# Swapping side chains on a nanobody against a bacterial cytotoxin

The target was a bacterial cytotoxin: MKIVRTDAFKKDFEKLPKTIQEKFEKKIILFISNIKHPSLRVKKMKGHKNRWEASIDMFYRFTFEIHQDFYLFRRIGPHDDVLKRL

The starting nanobody, numbered sequentially along its chain, was: QVQLVESGGGLVQAGGSLKVSCAASGRSISIYRMAWFRQAPGKEREFVSGINRRGRADYADSVKGRFTISRDNTKNTVSLQMDSLKPEDTAVYYCAALGLFRDSYGLDVYELYWGQGTQVTVSS

Modelled complex:
């Protein structure tokens, strides 16, 4: 299963502190190996057909879609910012 | 594509040391974030250590101060020096390479590659 990122995700990611970028890259390896790993805190977002969120840490999240052959990473950043922009 | 082959696993007594290595072929590891994961029987695969393209290392709390990750882009290898080994370090150790590429359709894609693993057994 591969991970595709949107242009919005790329722009969001580039604005993050480098420490959060590094945490995310560790989390992505874990995500691909086991999306159900407890530290990811994957949750389906209410009111959306195909929107999921996962945790980088206490303050930073990313959102994604699940497709048959890939994940689509949509937004990344502080929790409240991510929830506004999906 | 990159192919990863781990080596150096074995049986070692608690308190001992062991070095595992990951040889890459097909592509230079210079373009990948490299990592070690491990999996004990009946448990989920867990992060052990990572090293970014610039050589900055990070470690799981359970191994900090005991394990040292290194990369040698010239030899195309990643190594994990494991000191002060404990029975709970017993696991299959997997090398991983994370790359970010633009595919033929112009999409940015993360791709993850795994080795086959090498067994490390720490006896008490």
């Amino acid at each position: 299963m591969k991970i595709v990122r949107t242009d919005a995700f790329k722009k969001d990611f580039e604005k993050l502190p480098k420490t959060i970028q590094e945490k995310f890259e560790k989390k992505i390896i874990l995500f691909i190996s086991n999306i159900k790993h407890p530290s990811l805190r994957v949750k389906k977002m209410k009111g959306h057909k195909n929107r999921w969120e996962a945790s980088i840490d206490m303050f930073y999240r990313f959102t994604f879609e699940i497709h048959q052959d890939f994940y689509l990473f949509r937004r990344i950043g502080p929790h409240d910012d991510v929830l506004k922009r999906l | 594509q990159v192919q990863l082959v781990e080596s150096g696993g074995g049986l070692v007594q608690a308190g001992g040391s062991l070095k595992v290595s990951c040889a890459a072929s097909g592509r230079s590891i210079s373009i990948y974030r490299m990592a070690w994961f491990r999996q004990a029987p009946g448990k989920e695969r867990e992060f052990v250590s990572g090293i970014n393209r610039r050589g900055r290392a990070d470690y799981a709390d359970s191994v900090k101060g005991r394990f040292t990750i290194s990369r040698d882009n010239t030899k195309n290898t990643v190594s994990l020096q494991m000191d002060s080994l404990k029975p709970e370090d017993t696991a299959v150790y997997y090398c991983a390479a994370l790359g970010l590429f633009r595919d033929s359709y112009g999409l940015d894609v993360y791709e993850l590659y795994w080795g086959q693993g090498t067994q490390v057994t720490v006896s008490s």

All structures and outcomes here came from computing and comparing predicted interfaces, not from measurement.

## 1. L98W

L98, in the binder's CDR3 loop, rested against E25, I28 and I29 on a target helix. Swapping it for tryptophan weakened the modelled interaction, so the starting design remained the current lead. W98 kept only I29, and the binder's R33 and N52 lost their bonds to target E22. The large ring probably fitted poorly where leucine had sat.

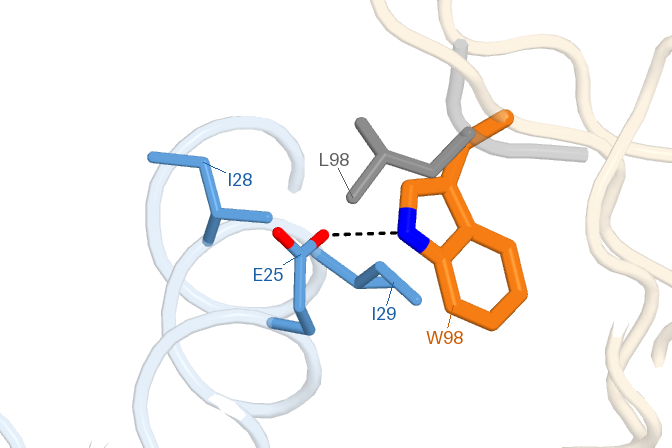
L98W, with the old side chain in gray, the new one in orange, and target E25, I28 and I29 in blue. Dashes in these pictures mark polar contacts in a single prediction; the text goes by what most predictions agree on, which may be fewer bonds.

## 2. V109N

Further along CDR3, V109 lay against target K2. The asparagine variant came out behind in the prediction. N109 left K2 and only grazed target I3 and V4. Valine's branched, nonpolar side chain favors extended backbones and may have suited this target strand better than a polar amide.

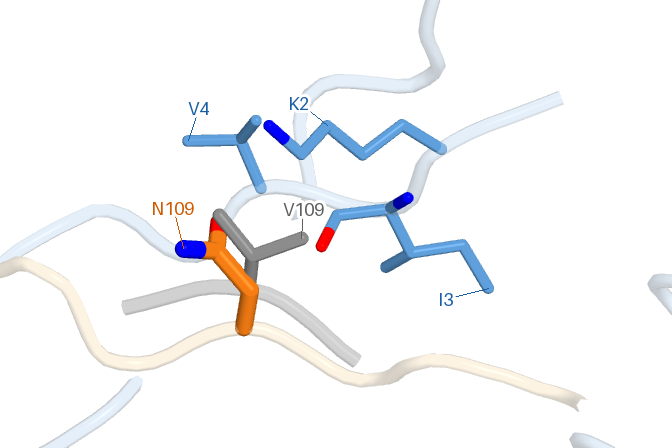
V109N beside target K2, I3 and V4.

## 3. L98Y

Tyrosine replaced the CDR3 leucine that touched target E25, I28 and I29. The modelled interaction got weaker. Like tryptophan, Y98 reached only I29, and the same bonds to target E22 disappeared, suggesting that a flat aromatic ring could not follow the helix surface as leucine did.

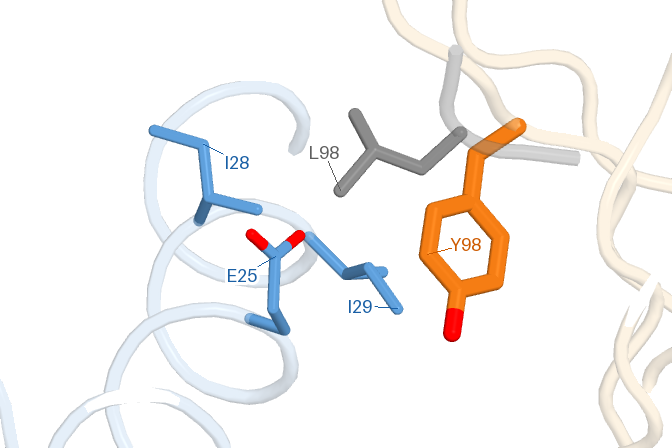
L98Y with target E25, I28 and I29.

## 4. N52L

In CDR2, N52 touched target E22 and hydrogen-bonded to it. Leucine left the prediction about level and was not kept. L52 still touched E22, without the hydrogen bond, while the binder's R54 and R56 replaced R33 as that glutamate's salt-bridge partners. The gains and losses may have cancelled.

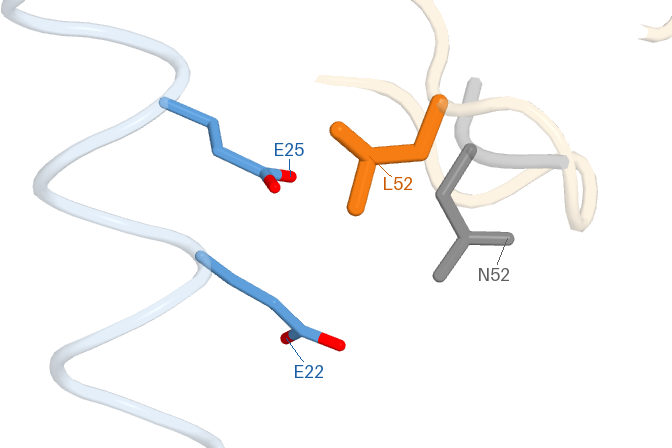
N52L near target E22 and E25.

## 5. D108W

D108 in CDR3 lay against target R5, with a salt bridge between their side chains and a hydrogen bond between their backbones. With tryptophan there, the variant fell behind in the prediction. W108 only brushed target I3, V4 and R5, and binder L100 also lost R5. Both the missing charge and the added bulk could have contributed.

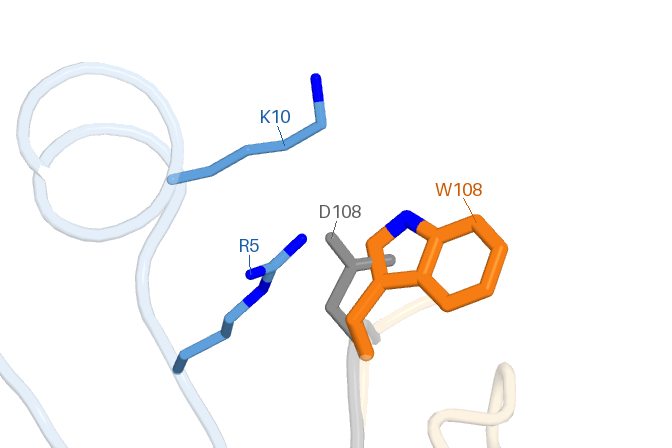
D108W with target R5 and K10.

## 6. Y110E

Y110 in CDR3 touched target I3 and F24, paired its backbone with I3, and hydrogen-bonded to R5. Glutamate made the modelled interaction weaker. E110 kept the backbone bond, formed a salt bridge with R5 and reached target I28, but it lost the ring's contacts and sat near the target's negative E25. The new charge pair apparently could not repay those costs.

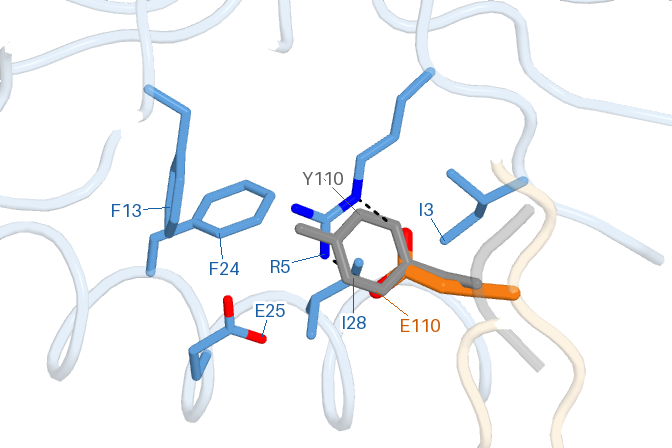
Y110E among target I3, R5, F24, E25 and I28.

## 7. L112R

The binder's L112, late in CDR3, leaned on target I29 and I32. Arginine put the variant far behind in the prediction. R112 held I32 and hydrogen-bonded to target S33, but lost I29, and binder D108 lost its backbone bond to target R5. A charge on this hydrophobic patch probably unsettled other parts of the loop.

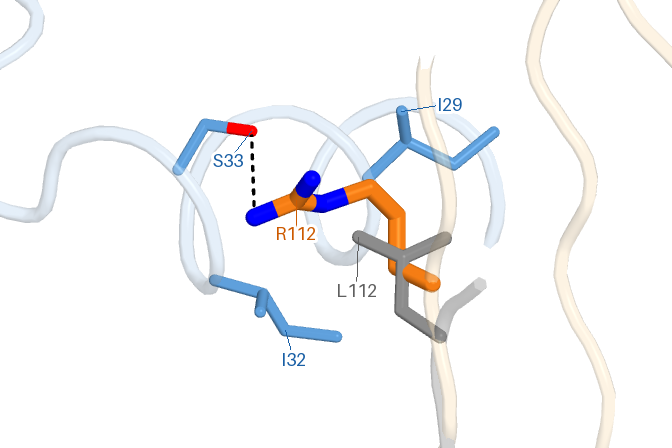
L112R beside target I29, I32 and S33.

## 8. D108M

Methionine took the place of the CDR3 aspartate that held target R5 through both backbone and side chain. The result was a weaker modelled interaction. M108 retained only the backbone hydrogen bond, which suggested that the acidic side chain mattered in its own right, although contacts also changed elsewhere.

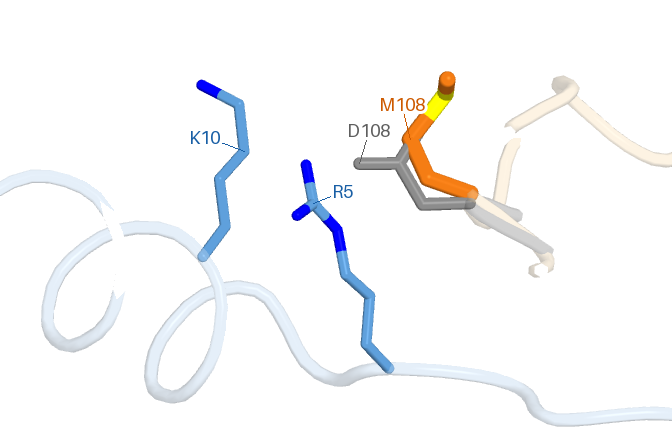
D108M with target R5 and K10.

## 9. D108N

This swap exchanged the same aspartate, the salt-bridge partner of target R5, for a neutral residue of nearly identical shape. It came out behind in the prediction. N108 still lay against R5 and kept the backbone bond, and only the salt bridge vanished. This was the cleanest sign that the negative charge itself helped.

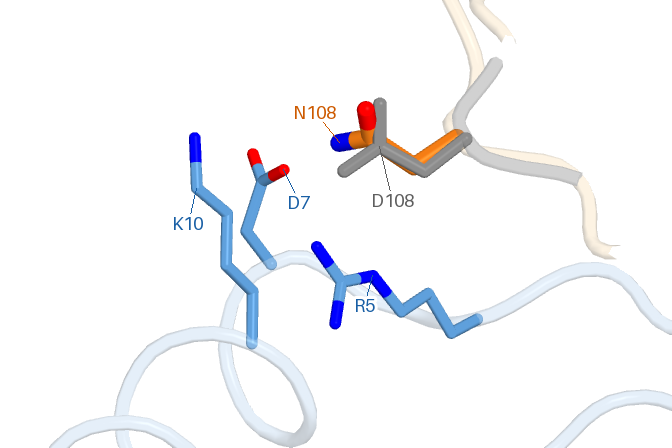
D108N near target R5, D7 and K10.

## 10. D108L/V109E/Y110R

These swaps altered a continuous stretch of CDR3, where D108 had held target R5, V109 had touched K2, and Y110 had met I3, R5 and F24. The modelled interaction became far weaker. The binder could not be placed reliably, so no new contacts could be read. Disrupted pairing with the target strand was plausible, but no single swap could be blamed.

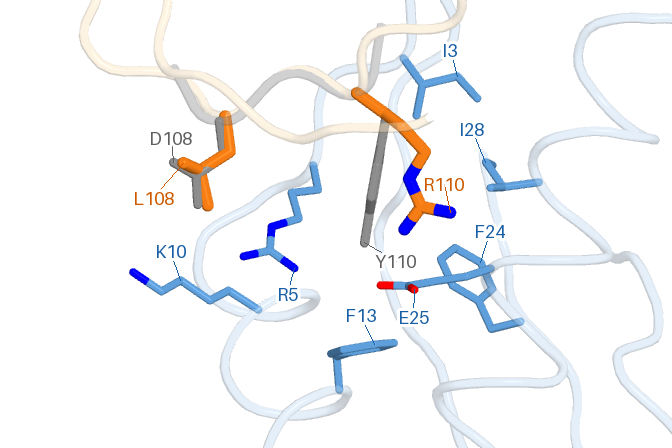
Y110R and D108L laid onto the earlier design's pose, near target I3, R5, F24 and E25.

## 11. L98T

Threonine, smaller and more polar, replaced the binder leucine lying across target E25, I28 and I29. In the prediction, this variant trailed the current lead. T98 touched only I29, and binder R33 lost its salt bridge to E25. Since larger rings had shed the same helix contacts, the site seemed to favor leucine's particular reach and shape.

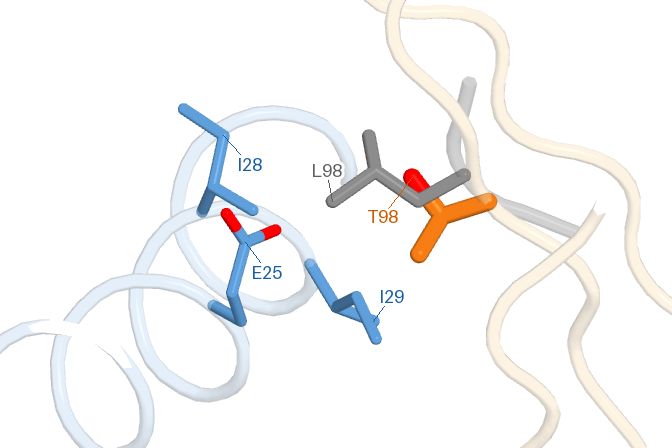
L98T with target E25, I28 and I29.

## 12. L112K

Lysine was substituted for the CDR3 leucine that covered target I29 and I32. The modelled interaction weakened sharply, and no dependable binding arrangement emerged. Taken with the arginine variant, this suggested that the patch tolerated a long, positively charged side chain poorly.

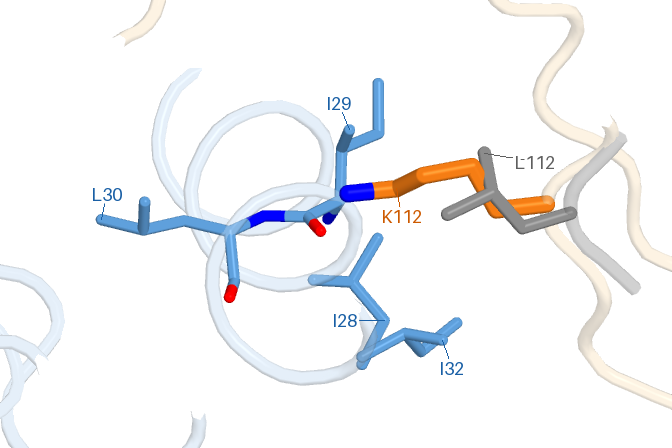
L112K laid onto the earlier design's pose, with target I28, I29, L30 and I32.

## 13. R33Y/R54D/L100V

R33 in CDR1 had formed salt bridges with target E22 and E25, R54 in CDR2 had sat near the similarly charged target K18, and L100 in CDR3 had touched target R5. The combination came out ahead in the prediction and became the current lead.

Y33 lay against target E25 and I29, D54 formed a salt bridge with K18, and V100 only skimmed R5. The binder's R56 also gained a salt bridge to E22. Turning repulsion into attraction at K18 was a plausible benefit, as was the ring's fit on the helix, but no swap was tested alone.

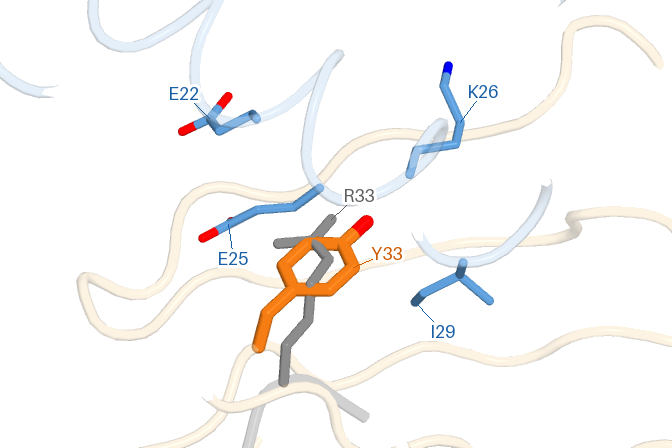
R33Y beside target E22, E25, K26 and I29.

## 14. G106N

G106 in CDR3 had no persistent contact with the target. Asparagine made essentially no difference to the prediction, and glycine stayed. N106 found no lasting partner either, consistent with a position that contributed little directly.

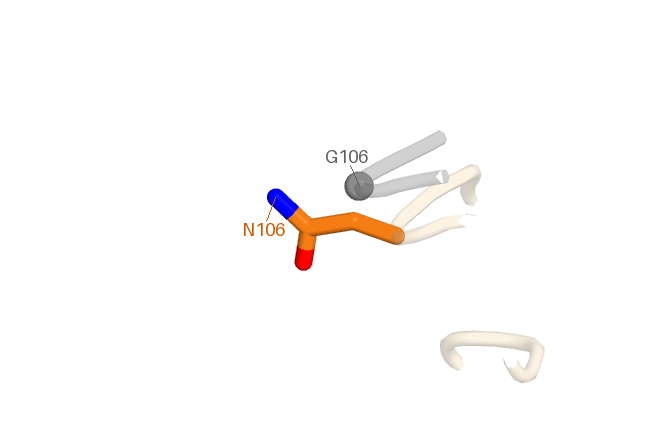
G106N, with no target residue close enough to be drawn.

## 15. R56W

In the current lead, R56 of CDR2 lay against target E22 and formed a salt bridge with it. The modelled interaction got stronger with tryptophan, and the swap was carried forward. W56 touched target T19 as well as E22. Covering this part of the helix with a broad ring was apparently worth more than the charge pair.

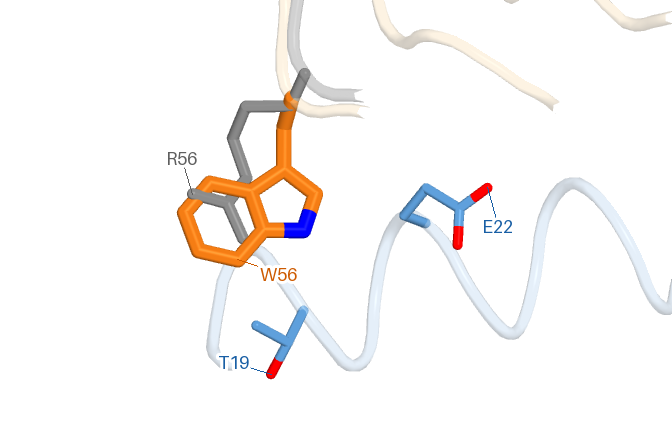
R56W with target T19 and E22.

## 16. N52H

By now the binder's N52 made only glancing contact with target E25. Histidine came out behind in the prediction. H52 lightly touched target E22 and E25, while binder F37 lost its contact with target L30. These small changes did not clearly explain the result.

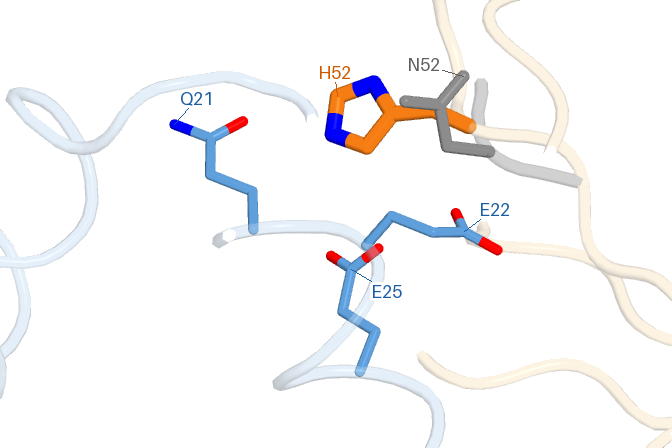
N52H near target Q21, E22 and E25.

## 17. L98R

The binder's L98 still spanned target E25, I28 and I29 when arginine replaced it. A far weaker modelled interaction followed. R98 formed a salt bridge with E25 and kept I29, but lost I28, as every other replacement here had. The binder also shifted, breaking the bridge from its D54 to target K18. Accommodating the long, charged side chain probably cost more than the new bond returned.

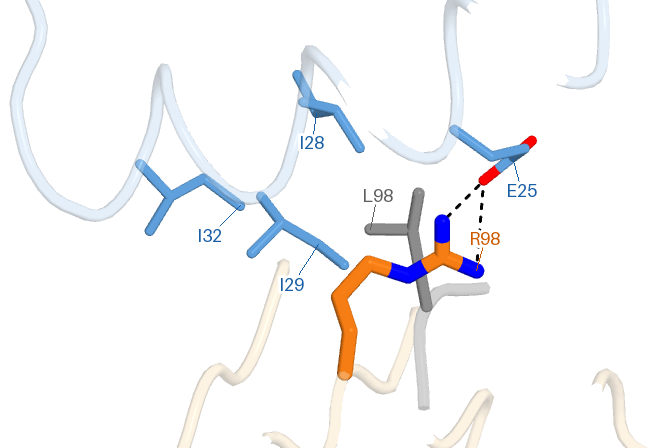
L98R among target E25, I28, I29 and I32.

## 18. A96V

A96, at the base of CDR3, only just reached target I29. The valine variant finished behind the current lead in the prediction. V96 made fuller contact with I29, so the contacts did not account for the decline.

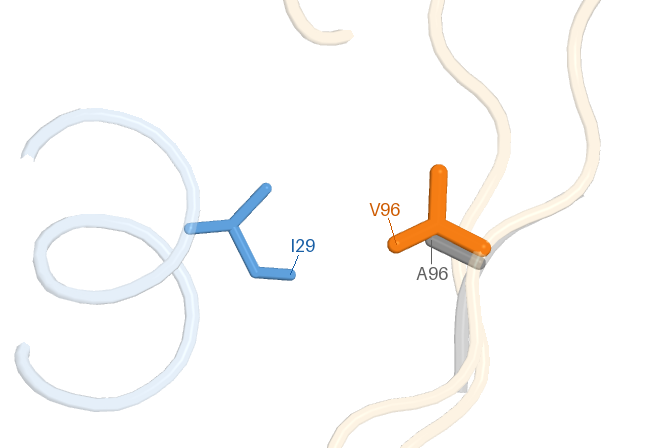
A96V beside target I29.

## 19. D58G

D58 in CDR2 formed a salt bridge with target K26 but also pressed against the negatively charged target E22. Glycine strengthened the modelled interaction, making this variant the current lead. G58 scarcely reached E22, and the K26 bridge disappeared, as did one between binder R53 and target E25. Relief from repulsion may have outweighed those losses, and extra room or backbone freedom could also have helped.

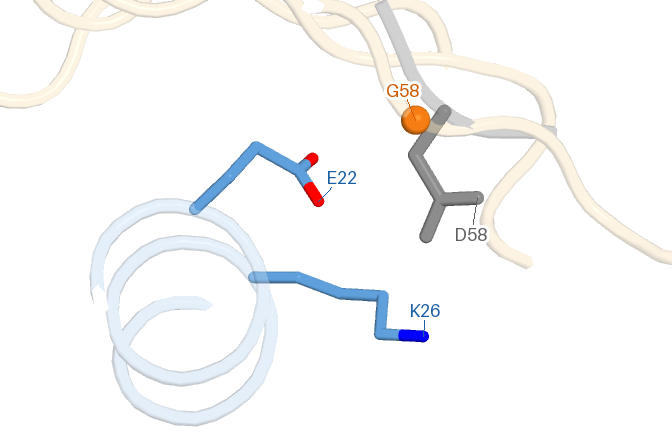
D58G with target E22 and K26.

## What this target wants from a binder

The best design overall carried R33Y/R54D/R56W/D58G/L100V and came out far ahead of the start in the prediction, with a confidently modelled interface.

Its sequence was: QVQLVESGGGLVQAGGSLKVSCAASGRSISIYYMAWFRQAPGKEREFVSGINRDGWAGYADSVKGRFTISRDNTKNTVSLQMDSLKPEDTAVYYCAALGVFRDSYGLDVYELYWGQGTQVTVSS

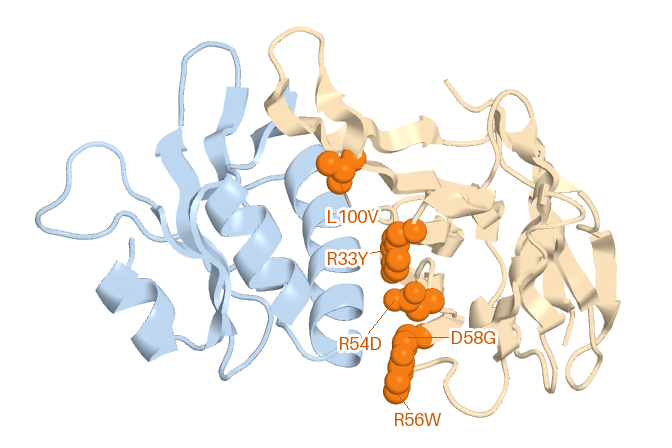
The final complex, with the target in pale blue, the binder in pale orange, and side chains that differ from the start as orange spheres.

The predictions favored preserving the CDR3 core. Along the target strand, that meant a negative side chain at binder position 108 for target R5, valine at 109 against K2, and tyrosine at 110 against I3 and F24, with backbone hydrogen bonds from 108 and 110. On the target helix, leucines at binder positions 98 and 112 suited the hydrophobic patch of I28, I29 and I32. The binder's framework residues F37, F47 and W114 also lined that helix in the final model.

The predicted gains came around this core. Tryptophan was favored at binder position 56, where it ended up against target K18 and T19, and glycine was preferred to aspartate at 58, near target E22. Tyrosine at 33 along the helix, aspartate at 54 opposite target K18, and valine at 100 were supported only as a group.

The predictions argued against aromatic, small polar or positive residues at binder position 98, positive charges at 112, loss of the charge at 108, and glutamate in place of the ring at 110. They also disfavored histidine at 52, valine at 96 and asparagine at 109. Above all, they favored keeping a well-fitted hydrophobic contact over trading it for a new salt bridge.